# Minibinder variants against a Chitinophagaceae chemoreceptor zinc-binding domain

The target is a chemoreceptor zinc-binding domain-containing protein from a Chitinophagaceae bacterium.

Target sequence: MLTETQPQQLLVESRNWINHLVTYVEGINGLKTQFYKWASGKTHRDELIQIEHFHNQFHIQLINLHDLKHAIRQHIKEVEFNKETDHAEKHMQLEDQYNFLVKDLDNLKTEFTAFVGA

Starting binder: SEEEREEFIYEEVISSIGQLLEAMFPDDPEKRKRLKKKLKKKVKENFEEKKKRGAPVRFLEIKKAIQKAAQ

In silico complex, binder last:
């Protein structure tokens, strides 16, 4: 939760978000490798439905990761170069987006792991 | 930019094709390279068509395209 508007705290937190999101990109790409290996030989309708679901989810979430990292990087630039502007509201909006995305990614990982482990 | 974002989306589809090709042809890197090059053109055409209609590229479309190209 953002409780201060000091620029240095916003920058440290935003950079930490970027670093953490990069680990999620790496994690999702690892799951994709497992997924396509598992999916390549499947022909049954019930499996194909789940295959399209995970195919789409990995694609969408990588796009969401790309978009959020871009938005956070733009926020970092604004905080660094427009020091007279109050950035607290934008920072809180990005924090909310970050928290929701991380939760969705954790859920996707759990969902996928349960399906392939069954 | 929007142009950079669309290129990222396209490259993500190409990455998924590459991973599926590795799963289907793990011991033939030259076949994977040839098929990936051929499929990039097909995906670009489908990507432009789907942008007009707004639909994403489906897994079954990719797999069928790979199977056809490999025959």
């Amino acid at each position: 939760m953002l409780t201060e508007t000091q620029p240095q705290q916003l920058l440290v937190e935003s950079r930490n978000w970027i670093n953490h999101l990069v680990t999620y990109v790496e994690g999702i790409n690892g799951l994709k490798t497992q997924f396509y290996k598992w999916a390549s030989g499947k022909t049954h309708r019930d499996e194909l439905i789940q295959i399209e679901h995970f195919h789409n989810q990995f694609h969408i979430q990588l796009i969401n990761l790309h978009d959020l990292k871009h938005a956070i990087r733009q926020h970092i630039k604004e905080v660094e170069f427009n020091k007279e502007t109050d950035h607290a509201e934008k920072h809180m909006q990005l924090e909310d987006q970050y928290n929701f995305l991380v939760k969705d990614l954790d859920n996707l990982k759990t969902e996928f792991t349960a399906f392939v482990g069954a | 930019s929007e142009e950079e974002r669309e290129e990222f989306i396209y490259e993500e589809v190409i990455s998924s094709i590459g991973q599926l090709l590795e799963a289907m042809f793990p011991d033939d890197p030259e076949k994977r390279k040839r098929l990936k090059k051929k499929l990039k053109k097909k995906v670009k055409e489908n990507f432009e068509e789907k942008k007009k209609r707004g639909a994403p590229v489906r897994f079954l479309e990719i797999k069928k395209a790979i199977q056809k190209a490999a025959q």

All structures and binding effects here are computed predictions, not experimental measurements.

## Helix 1 and the loop before helix 3

S15Y, S16D and R58G in the binder, compared with the starting design as reference, produce much looser predicted binding. In helix 1, Y15 rests against target K32, and D16 turns a hydrogen bond with K32 into a salt bridge. In the loop, G58 gives up arginine's salt bridge to target E52. Binder E4 and E12 also lose their hold on target H66 and H59, so the losses may outweigh the gains.

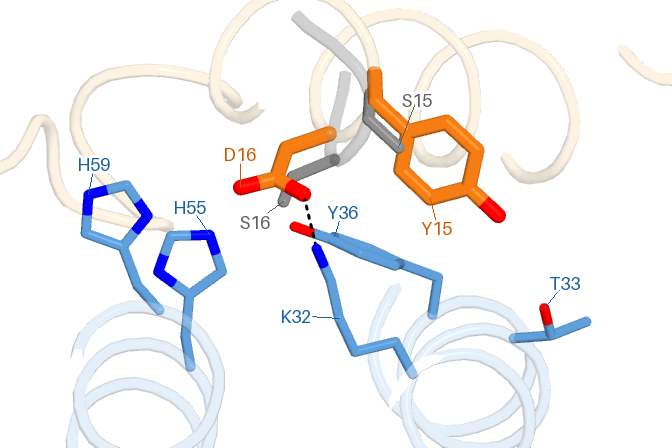
S15Y and S16D near target K32, Y36 and H59, with old side chains gray, new ones orange and target residues blue. Dashes in these pictures mark polar contacts in a single prediction; the text goes by what most predictions agree on, which may be fewer bonds.

Predicted engagement of the target by the R5Y, F8Y, R58H variant wanes sharply. No reliable placement emerges, so its contacts are unknown. The replacements remove the arginines that pair with target D67 and E52 and add a hydroxyl to the ring lying against target L62, I63 and H66. Any of these could be responsible.

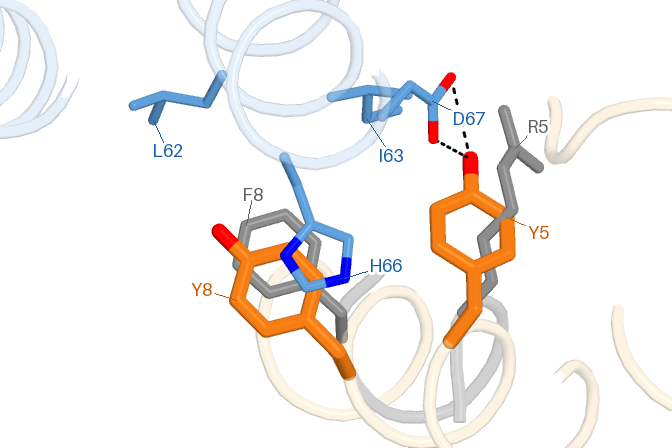
R5Y and F8Y beside target L62, I63, H66 and D67.

Modelled binding improves after S16T and V57L. Like serine, T16 hydrogen-bonds to target K32 and lies against Y36, though the hydrogen bond to Y36 is gone. L57 keeps the loop's backbone bond to target H55. Each adds a little nonpolar bulk, which may improve the fit, but the contacts show no clear gain. Both carry forward into the new reference.

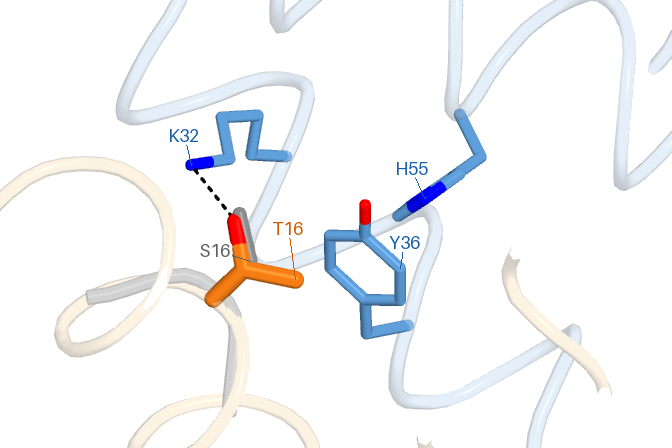
S16T with target K32, Y36 and H55.

## Along helix 1, with changes in helices 2 and 3

Consider F8A, Q19K and L60R. Relative to the reference, predicted affinity is neither raised nor lowered. A8 still reaches target H66 but leaves L62 and I63. K19 preserves glutamine's contacts with target K32, T33 and Y36 and fits closer against T33. In helix 3, R60 bonds to target E52 through its backbone, as leucine does. A loss and a gain may cancel, and the reference stays.

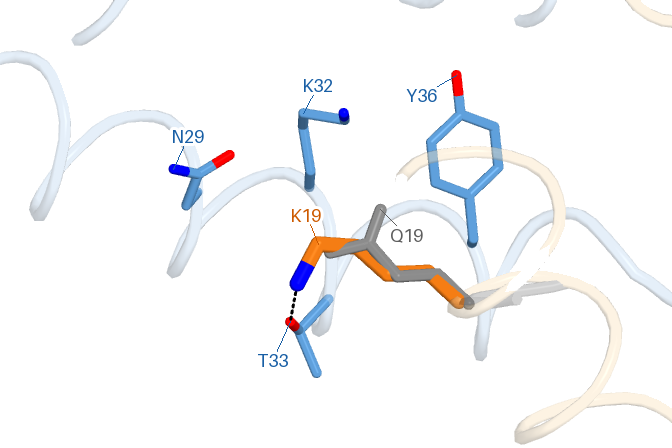
Q19K among target N29, K32, T33 and Y36.

E12D, F47L and R58P likely make the binder a looser one than the reference. D12 keeps the salt bridge to target K32 and the hydrogen bond to H59 but no longer reaches L62. Position 47, in helix 2, has no lasting target contact either way. P58 loses the salt bridge to target E52, and binder T16 loses its bond to K32. Proline may also constrain the loop unhelpfully.

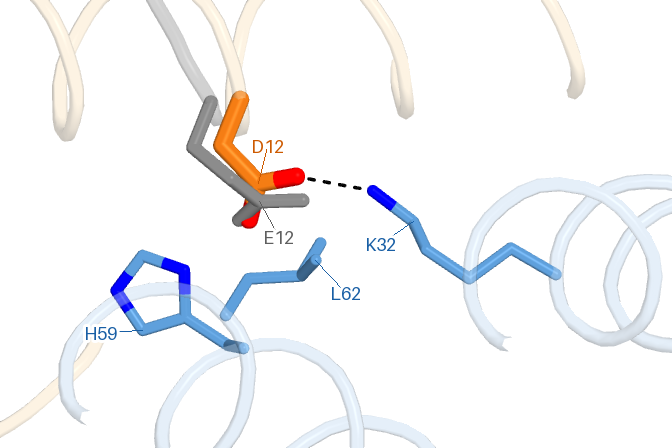
E12D with target K32, H59 and L62.

E12D and Q19K alone produce predicted binding equivalent to the reference, which is retained. D12 again keeps its polar partners while leaving target L62, and K19 keeps its hydrogen bond to target T33. This suggests that the preceding decline owes more to F47L or R58P than to E12D.

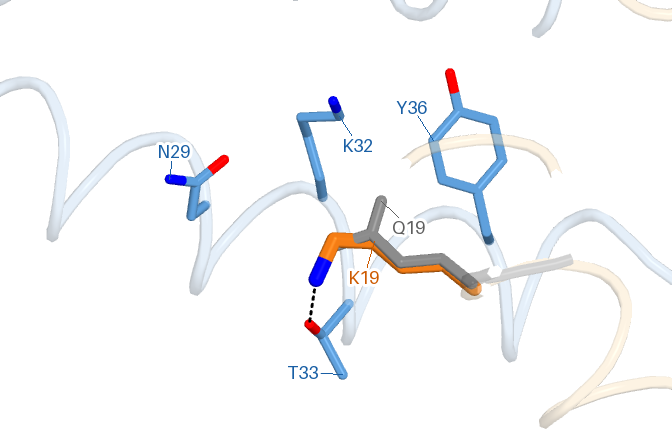
Q19K beside target K32, T33 and Y36.

Computed engagement of the target by the E12D, Q19K, N46M variant intensifies. D12 and K19 make nearly the same contacts as in the preceding variant, which singles out N46M as the difference. Neither asparagine nor methionine at this helix 2 position holds a target contact, so the interface does not explain the gain. Methionine's greater helix propensity might steady the binder. This variant becomes the reference, with all three replacements.

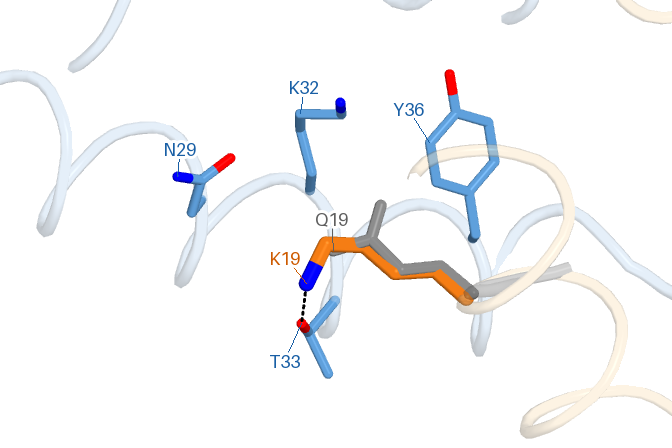
Q19K with target N29, K32, T33 and Y36.

## The patch around target L62 and the neighboring polar sites

Predicted binding deteriorates greatly after F8Y and K63L. Y8 hydrogen-bonds to the backbone of target L62 but loses contact with target I63. In helix 3, binder K63 hydrogen-bonds to the backbone of target S40 and K42, which a leucine side chain cannot do, and L63 finds no steady partner. Binder F59 also loses its backbone bond to target H55. Either end of the interface may be suffering.

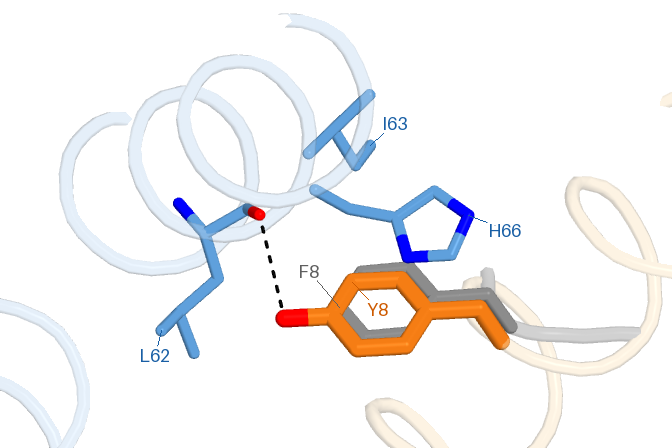
F8Y against target L62, I63 and H66.

Consider I9L, K19R and R58Y. Predicted affinity is greatly lowered relative to the reference. L9 still meets target I63. R19 adds a hydrogen bond to the backbone of target N29 but brings its positive charge close to target K32. Y58 leans on target E52, which R58 now only grazes in the reference. Repulsion from K32 is a plausible cost, though it is not isolated.

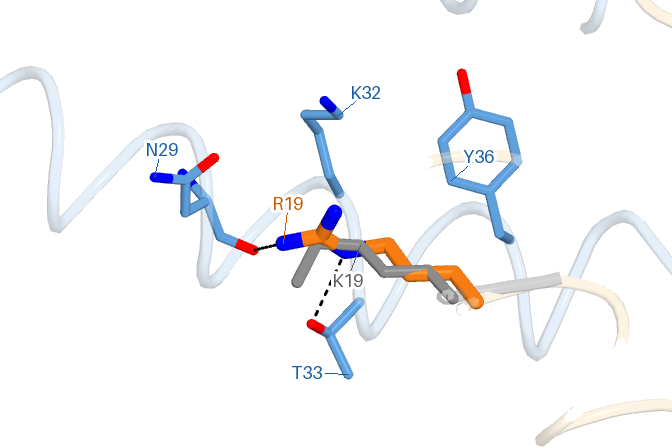
K19R near target N29, K32, T33 and Y36.

F8W and R58F likely make the binder far looser than the reference. The model cannot place this variant with confidence. Tryptophan may be too large where F8 fits against target L62, I63 and H66, or phenylalanine may disturb the loop beside target E52.

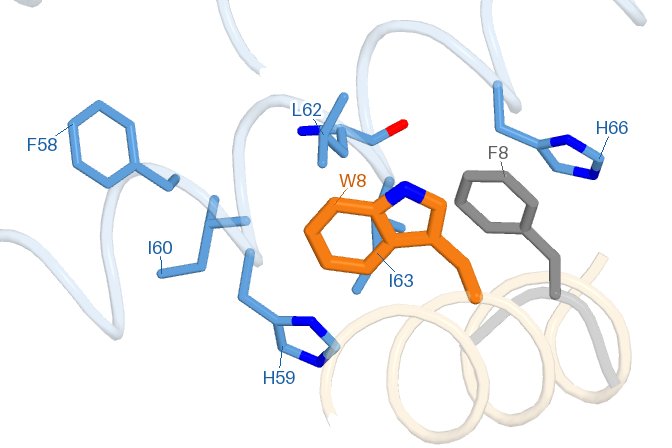
F8W, overlaid on the earlier design's pose, near target H59, L62, I63 and H66.

A23E, L57Y and L60Q, compared with the reference, produce much looser modelled binding. Near the end of helix 1, E23 touches target S40 as well as K37, but forms no salt bridge with that lysine. Y57 and Q60 keep the backbone bonds to target H55 and E52. The contacts do not account for so large a decline, although crowding at position 23 is possible.

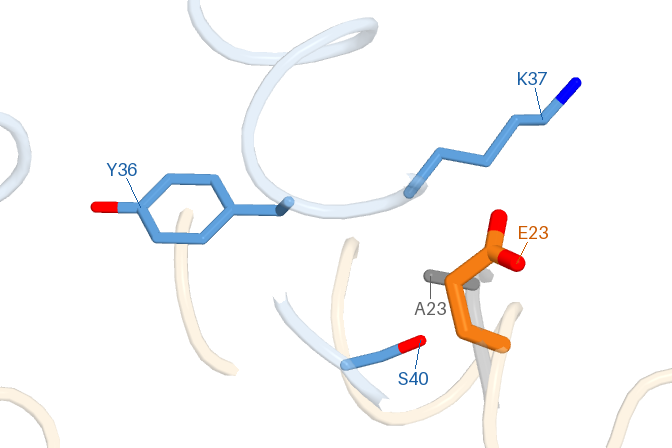
A23E beside target Y36, K37 and S40.

## The pocket beside target Y36 and the ends of helix 1

Predicted engagement by the E4K, F59Y variant wanes markedly, and no dependable complex is obtained. Binder E4 only brushes target H66 in the reference. Binder F59, at the start of helix 3, nestles among target Y36, A39, I51 and H55, with backbone bonds to E52 and H55. A hydroxyl may fit poorly in this largely nonpolar pocket, though the charge reversal could also matter.

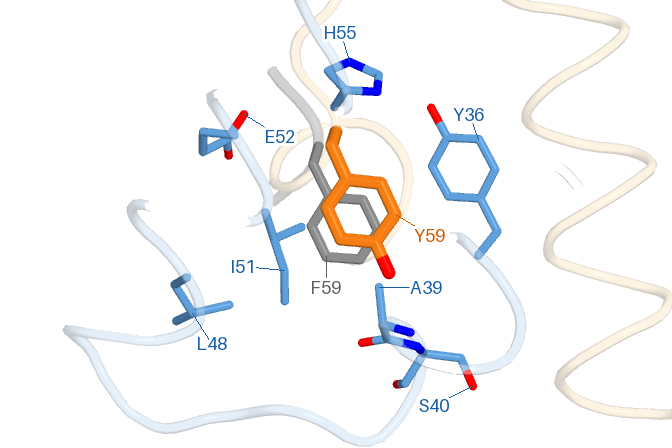
F59Y, overlaid on the earlier design's pose, among target Y36, A39, I51, E52 and H55.

Computed binding deteriorates greatly after F8R, L57I and F59Y. The binder shifts on the target, and none of the new residues keeps a stable contact. Binder R5, L20 and K63 also lose contacts with target D67, Y36 and K42. Making both phenylalanine sites more polar plausibly unseats the binder.

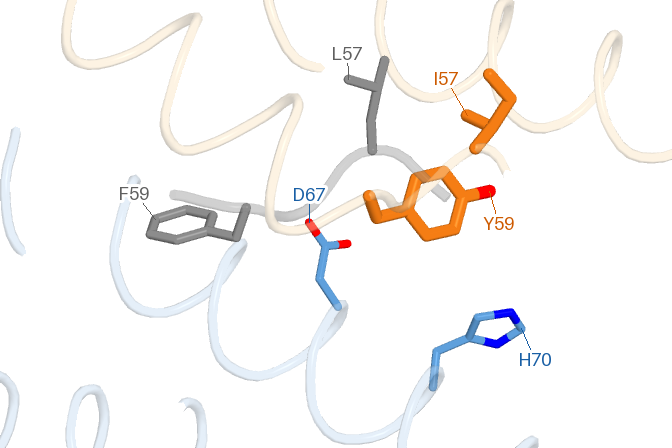
F59Y and L57I, with the old binder overlaid on the new pose and target D67 and H70 drawn.

Consider E4W and F59M. Predicted affinity falls far below the reference. W4 gains contact with target H66 and H70, and binder I9 now touches target H59. Binder M59 still meets target Y36, I51 and H55, but loses A39 and the backbone bond to H55. Although W4 may share the blame, the pocket seems to prefer a flat ring to a flexible nonpolar chain.

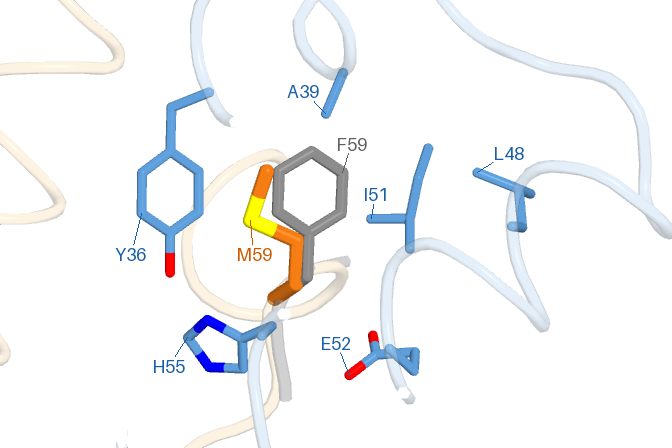
F59M among target Y36, A39, I51, E52 and H55.

E4N, K19R and A23V likely make the binder looser than the reference. N4, like glutamate, scarcely reaches target H66. R19 again bonds to the backbone of target N29 while approaching the like charge of K32. V23 adds contact with target S40 as binder L20 loses it, and binder F59 and K63 lose their bonds to target H55 and K42. Repulsion or extra bulk may nudge the binder out of position.

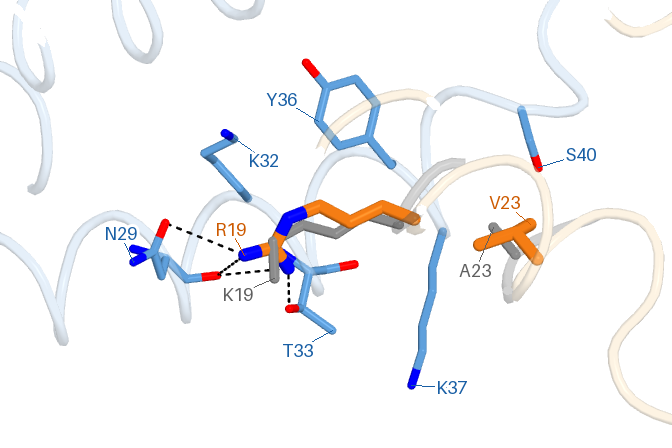
K19R and A23V with target N29, K32, T33, Y36, K37 and S40.

## Helix 2, the loop and the entry to helix 3

L35I and R58T produce predicted binding equivalent to the reference, which stays. Position 35, in helix 2, has no persistent target contact with either residue. T58, like R58, only skims target E52 and H55, so arginine appears dispensable in this background.

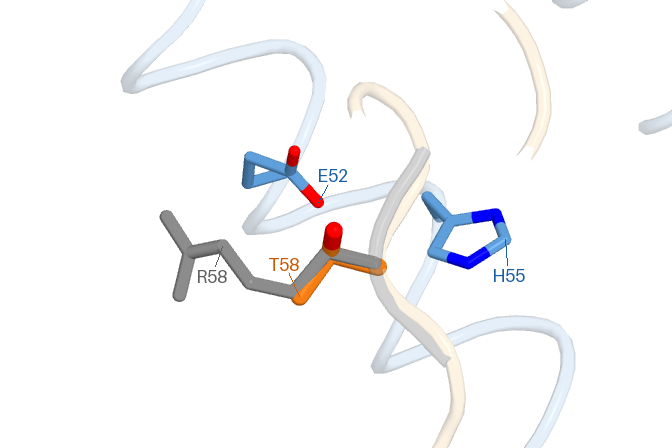
R58T near target E52 and H55.

Modelled engagement by the E4D, R5Q, F59K variant wanes steeply, with no trustworthy placement. Q5 lacks the charge that pairs with target D67, and binder K59 offers a charged chain to the pocket that phenylalanine fills. Both are plausible costs, and neither can be separated from E4D.

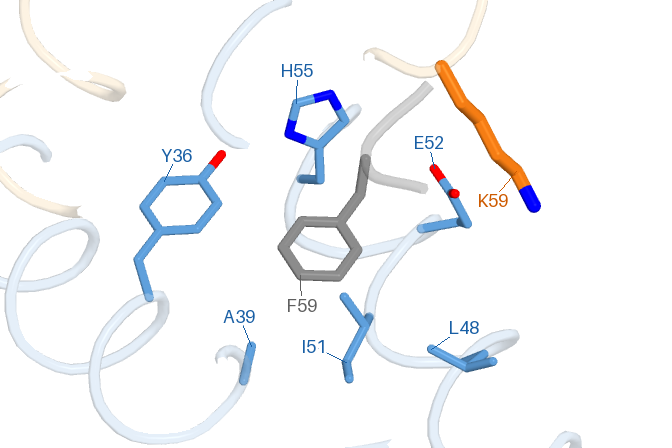
F59K, overlaid on the earlier design's pose, among target Y36, A39, I51, E52 and H55.

## What the predictions favor

The best design carries E12D, S16T, Q19K, N46M and V57L. It is predicted to bind better than the start, with a confidently modelled interface.

Final binder: SEEEREEFIYEDVISTIGKLLEAMFPDDPEKRKRLKKKLKKKVKEMFEEKKKRGAPLRFLEIKKAIQKAAQ

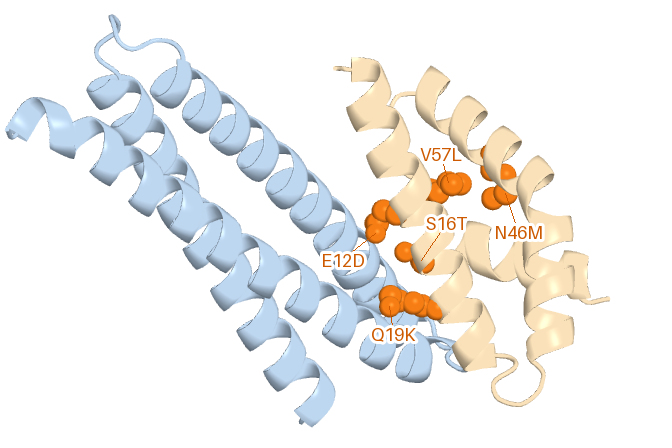
The final complex, with the target pale blue, the binder pale orange and side chains that differ from the start as orange spheres.

The predictions favor phenylalanine at binder position 59, in the pocket of target Y36, A39, I51 and H55. Tyrosine, methionine and lysine appear only in much poorer variants, always alongside other replacements. Backbone bonds from binder positions 57, 59 and 60 to target H55 and E52 secure this region, and binder K63 supplies a hydrogen-bond donor for the backbone of target S40 and K42.

Along helix 1, the favored pattern begins with R5 opposite target D67, and nonpolar F8 and I9 against the patch around target I63. Alanine at position 8 is tolerated in one combination, whereas tyrosine, tryptophan and arginine accompany large predicted losses. An acid at position 12 pairs with target K32 and H59. T16, lysine or glutamine at 19, and L20 line target Y36, with a small A23 against target K37.

The predictions argue for avoiding arginine at 19, larger residues at 23, and glycine, proline or rings at 58, although none is tested alone. They favor M46 in helix 2, which suggests that a residue without target contacts can matter, and that added contacts alone are a poor guide to predicted affinity.